Q: The target is a DUF3630 family protein from Pseudoalteromonas.

Target sequence: MKISFSWKRDVDSIYPVCSSITDNNDDKSILSSLLMDDGGLSYDDTIPWVEEGIKRINSVLTIECASFDWDRERWRAEFTIENAQIYSLLDDSYFQILTTQQLKNALVEWKVLLESTPNIENIIEVDL

Starting binder sequence: SRARLVRYYQRRLAGSIEALRFYTRLFLAKKNAGEASGEDYAYYAGIAAHYRRLAAFFKEQLRLLA

A model of the two together, with the target as the first chain:
Amino acid sequence: MKISFSWKRDVDSIYPVCSSITDNNDDKSILSSLLMDDGGLSYDDTIPWVEEGIKRINSVLTIECASFDWDRERWRAEFTIENAQIYSLLDDSYFQILTTQQLKNALVEWKVLLESTPNIENIIEVDL
Amino acid sequence: SRARLVRYYQRRLAGSIEALRFYTRLFLAKKNAGEASGEDYAYYAGIAAHYRRLAAFFKEQLRLLA
């Protein structure tokens, strides 16, 4: 599964986006929805919460705790050492399962994009 | 359904409170390290106020559905 991180320009702003490269329907768009669910904050303001998500994943992967979660506003990830479930808070029949390592890789690379100098030519592709 | 909406508002309320606590702790950590300015305080207070208003909204929605 591949996901693309990039910058998009609108009038007087530039903002981060992510999308599925393979155009696969529901499962891949769910991860993208989690990552882009910023609660109306600027992308700079969300970086500490993305860092907290990575720390929570690491605490599970290092067996400091058996499970943890990481919420956006409309989407939630729950993870154990092997599996991460991402689902809609409105309707949890809309969900995607990843390995916890896949979720970590996605968050780490999303943070890399968010911390980069915004540039519409800067594209990060993640092979999950 | 009404049960699904109640569960949704409960989750959104909990998330809003978690975000409120997180950004409050983030600012206090910066202040304790001597890194906070007056602008930083006003900025993070604004984010905290945003989540405080969301929490109040979801709490009211739950009361109305009770």

All structures and binding changes here are computed predictions, unconfirmed by measurement.

The first step is I47M, in the binder's second helix, where isoleucine rests against the target's L41 and D45. Can you tell me whether it damages the interface?

A: Yes, predicted binding suffers badly, so I47 stays. The variant cannot be placed reliably on the target. Perhaps the long, flexible methionine fits less well than the compact, branched isoleucine.

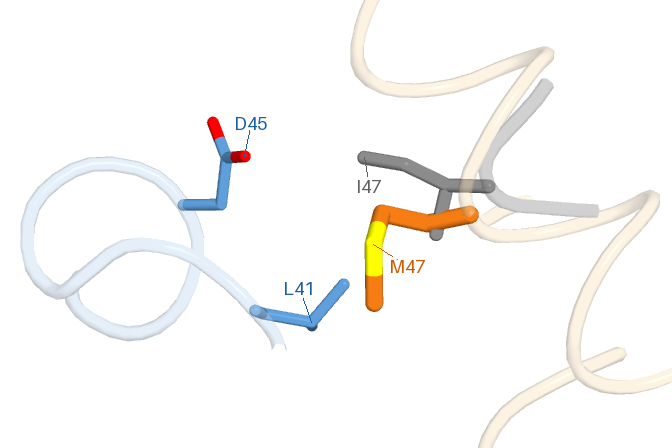
I47M is overlaid on the earlier design's pose, with the old side chain gray, the new one orange, and target residues L41 and D45 blue. Each close-up shows one of several predicted models, with close polar atoms joined by dashes; the text goes by what most predictions agree on, which may be fewer bonds.

Q: Also in the second helix, Y43 lies against the target's D45 and hydrogen-bonds to it. Does Y43R favour binding or disfavour it?

A: It strongly favours predicted binding, giving a new running best. Arginine stays against D45 and forms a salt bridge with it, while binder H50 gains a hydrogen bond to the backbone of target G39. A positive charge probably suits the aspartate better than a neutral hydroxyl does.

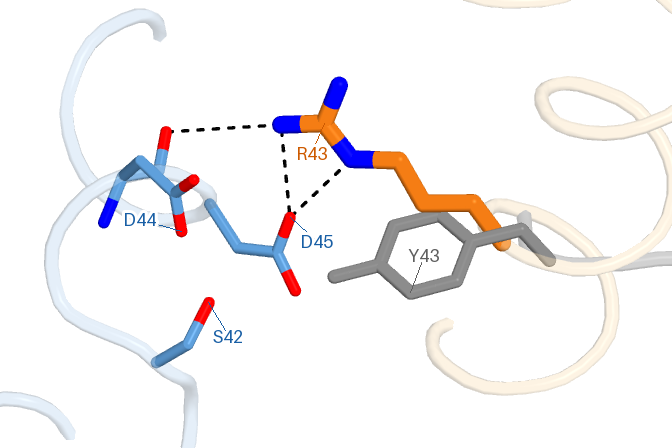
Y43R is shown with target residues S42, D44 and D45.

Q: In the first helix, Y23 contacts target L41 and hydrogen-bonds to the backbone of D45. Explain briefly how Y23M changes binding.

A: It sharply erodes predicted binding, and Y23 is kept. Methionine only grazes D45. It has neither the hydroxyl for that bond nor the broad ring for packing, and both losses may matter.

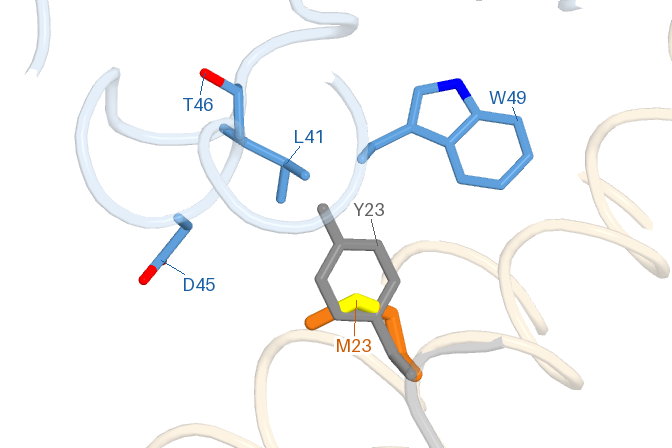
Y23M is shown with target residues L41, D45, T46 and W49.

Q: Its neighbour F22 nestles against P48, W49 and E52 on a target helix. Does F22I make this a weaker binder?

A: Yes, it is predicted to be much weaker, so F22 stays. No dependable bound arrangement emerges. Isoleucine is hydrophobic too, but probably cannot cover the surface that the flat ring does.

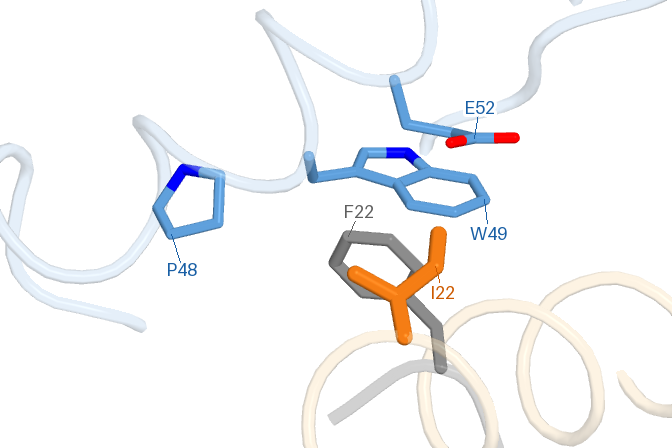
F22I is shown with target residues P48, W49 and E52.

Q: Tell me whether F22D, replacing that same ring, affects binding.

A: It seems to: predicted binding weakens greatly, and the replacement is dropped. Again the binder's placement is uncertain. Aspartate likely gives up the packing while bringing a negative charge close to target E52.

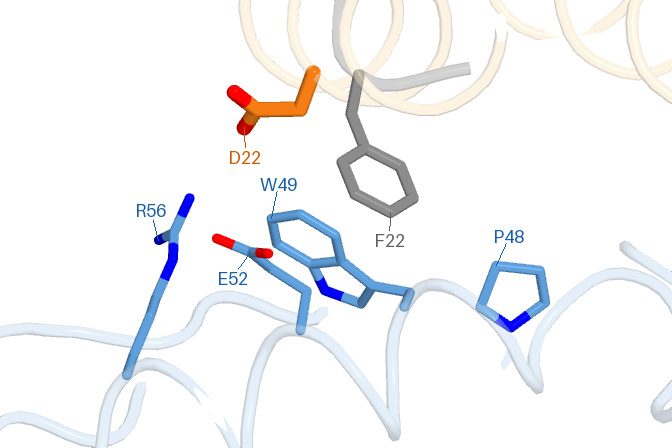
F22D is shown with target residues P48, W49, E52 and R56.

Q: L54, in the second helix, just brushes target E73. Would L54K damage the interface?

A: No, it is expected to benefit binding, and it joins Y43R in the running best. Lysine lies along E73, forms a salt bridge with it and hydrogen-bonds to the backbone of target G39. Elsewhere, binder H50 gains contact with target G40, while binder R11 loses its bridge to target D92. An amine seems a better match than leucine for this polar spot.

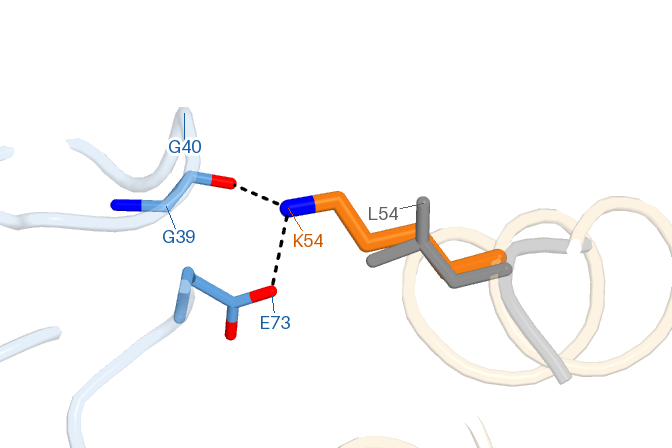
L54K is shown with target residues G39, G40 and E73.

Q: With that lysine linking to target G39 and E73, does K54Y favour binding or disfavour it?

A: It heavily disfavours modelled binding, so K54 remains. Tyrosine still touches E73, and binder R43 gains packing against target D45, but the salt bridge and backbone bond at position 54 vanish. Those polar links probably matter more here than bulk.

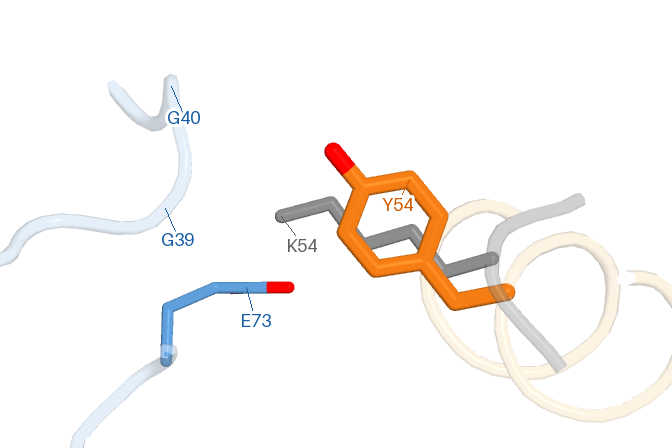
K54Y is shown with target residues G39, G40 and E73.

Q: R4, early in the first helix, forms a salt bridge with target D91. How does R4L change binding?

A: It leaves predicted binding about as is, and the running best keeps R4. Leucine makes no lasting target contact, but binder R7 and R11 both gain bridges to target D92, which may offset the loss.

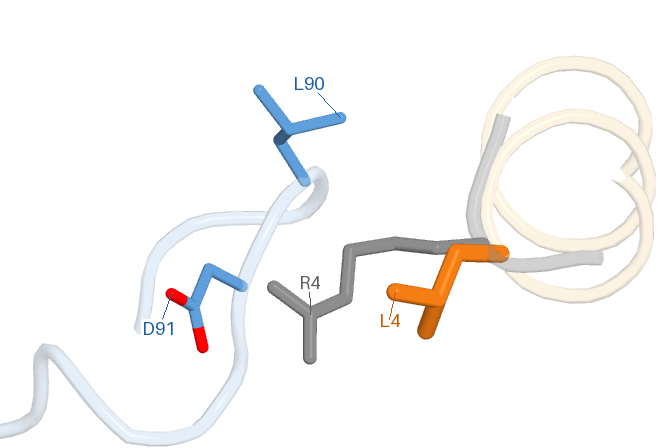
R4L is shown with target residues L90 and D91.

Q: Binder R43 pairs with target D45. Does R43Y, restoring the starting tyrosine, make the binder weaker?

A: Yes, far weaker in the prediction, so R43 stays. The variant has no trustworthy pose to inspect, but the result agrees with the earlier step here and suggests that the charge pair still matters with K54 present.

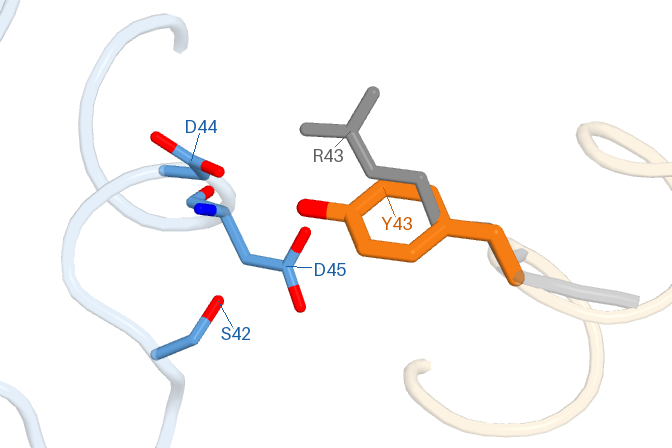
R43Y is overlaid on the earlier design's pose, with target residues S42, D44 and D45.

Q: H50, in the second helix, sits against target G40 and L41 and hydrogen-bonds to the G39 backbone. Tell me whether H50T affects binding.

A: It doesn't appear to in the prediction, and H50 is retained. The shorter threonine has no consistent contact with the target. The contacts don't explain why that costs so little.

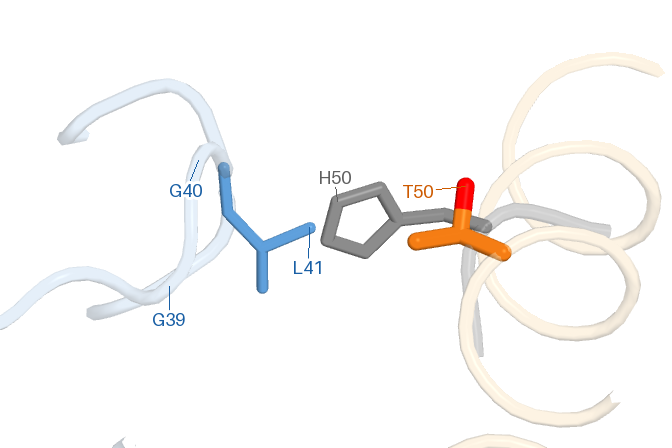
H50T is shown with target residues G39, G40 and L41.

Q: L5, in the first helix, lightly touches target L90. Can you tell me whether L5I damages the interface?

A: No, binding is predicted to hold, and L5 stays. Isoleucine makes the same glancing contact, so the difference in branching probably matters little.

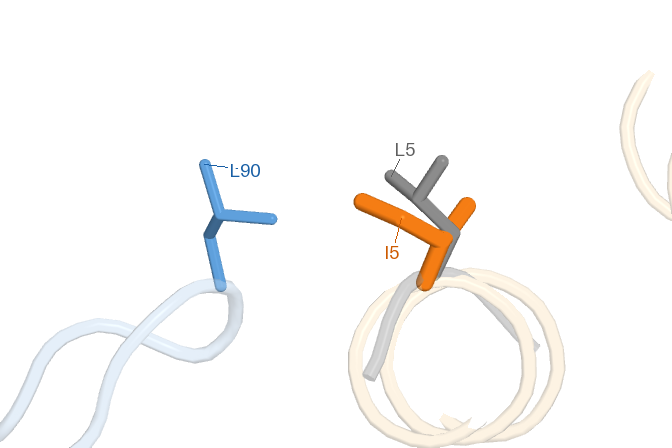
L5I is shown with target residue L90.

Q: A19, also in the first helix, has no stable contact with the target. Does A19K favour binding or disfavour it?

A: It favours computed binding and is carried into the running best. Lysine lies against target W49, forms a salt bridge with D71 and hydrogen-bonds to the R72 backbone. Binder R11 regains its bridge to target D92, and binder Y23 shifts its packing from target L41 to P48. Lysine likely helps by laying its carbon chain along the tryptophan and carrying a charge to groups beyond alanine's reach.

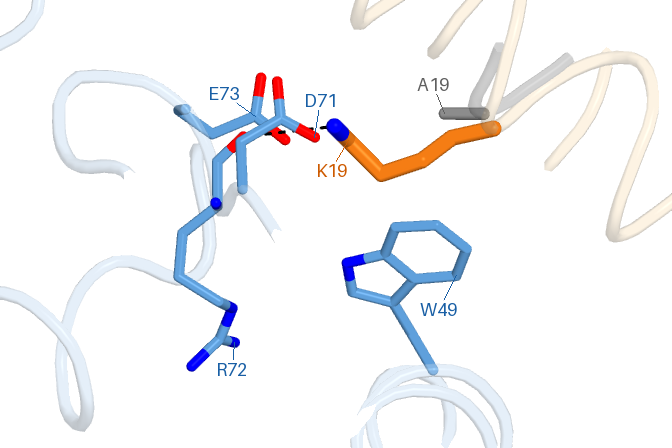
A19K is shown with target residues W49, D71, R72 and E73.

Q: Further along that helix, L26 leans on target P48. How does L26F change binding?

A: It leaves modelled binding much the same, so L26 remains. Phenylalanine also rests on P48, and binder Y23 gains contact with target W49. Leucine apparently supplies enough hydrophobic surface already.

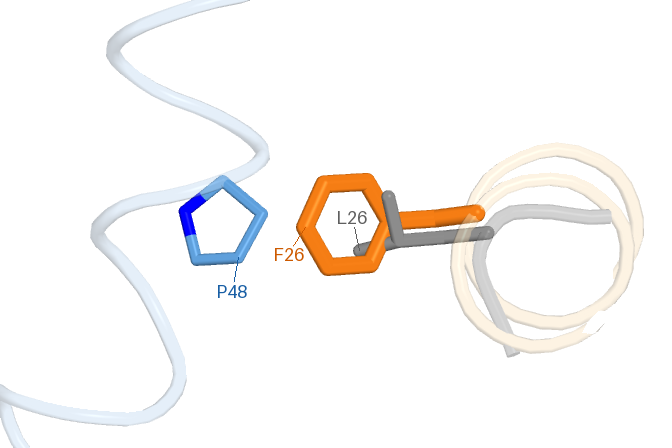
L26F is shown with target residue P48.

Q: Binder I47 still sits against target L41 and D45. Does I47H make this a weaker binder?

A: Yes, it is predicted to be weaker, and I47 is kept. Histidine touches D45 and hydrogen-bonds to it, but loses L41. Binder Y23 also loses contact with target P48, and binder R43 loses a hydrogen bond to the backbone of target D44. Together with I47M, this suggests that both isoleucine's shape and its nonpolar character count.

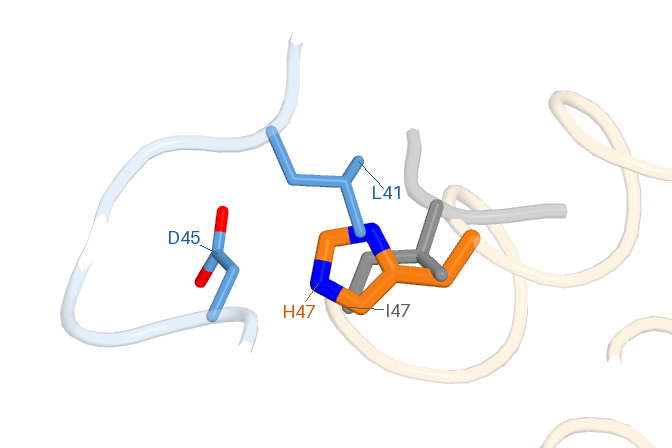
I47H is shown with target residues L41 and D45.

Q: The binder's Y41, in the second helix, makes no persistent target contact. Tell me whether Y41R affects binding.

A: It isn't predicted to, and the running best stands. Arginine finds no partner either, presumably because this position is too far from the target.

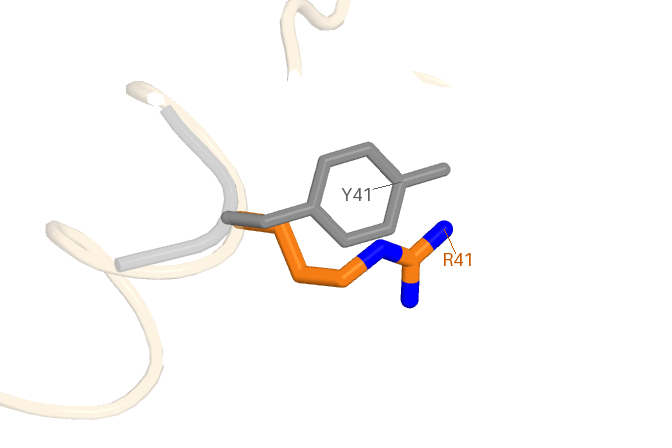
Y41R is shown with no target residue close enough to be drawn.

Q: Binder K19 engages target W49, D71 and R72. Would K19R damage the interface?

A: No, binding is expected to hold at about the same level, so K19 stays. Arginine keeps those contacts and adds a hydrogen bond to the D71 backbone and a salt bridge with target E73, while binder R11 loses its bridge to target D92. Either long, positive side chain seems to serve.

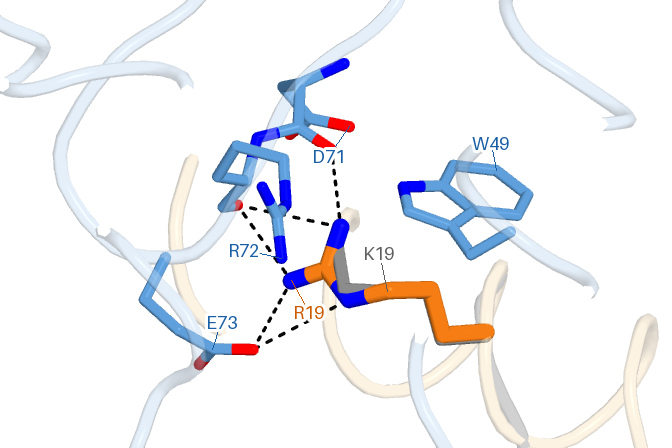
K19R is shown with target residues W49, D71, R72 and E73.

Q: Binder L5 only skims target L90. Does L5Y favour binding or disfavour it?

A: Neither, the prediction suggests, and L5 is retained. Tyrosine settles more fully against L90, but with leucine, isoleucine and tyrosine faring alike, this contact probably contributes little.

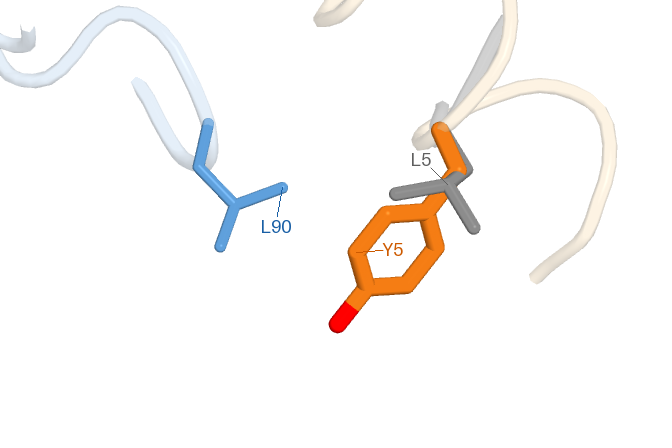
L5Y is shown with target residue L90.

Q: Which design ranks best overall?

A: The one carrying A19K, Y43R and L54K. It is predicted to bind far better than the start, and its interface is modelled with confidence.

Its sequence: SRARLVRYYQRRLAGSIEKLRFYTRLFLAKKNAGEASGEDYARYAGIAAHYRRKAAFFKEQLRLLA

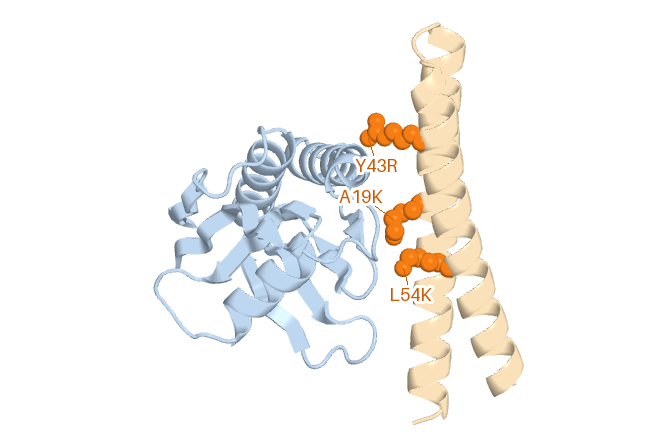
The whole final complex is shown with the target pale blue, the binder pale orange, and side chains that differ from the start as orange spheres.

Q: What does this target want from a binder?

A: The predictions favour long, positive side chains within reach of its acidic residues: arginine at binder position 43 for target D45, lysine at 54 for E73 and the G39 backbone, and lysine or arginine at 19 for D71, W49 and the R72 backbone. Placement seems essential, since adding a charge at binder position 41 brings no gain.

They also favour well-fitted packing: binder F22 over target P48, W49 and E52, binder Y23 with its bond to the D45 backbone, and binder I47 against target L41 and D45. Binder positions 4, 5, 26, 41 and 50 tolerate the replacements tried. Binder Y8, R11, R12, E18 and Y51 also contact the target, but no step tests them directly.

The predictions argue against isoleucine or aspartate at 22, methionine at 23, methionine or histidine at 47, and tyrosine in place of the positive charge at 43 or 54.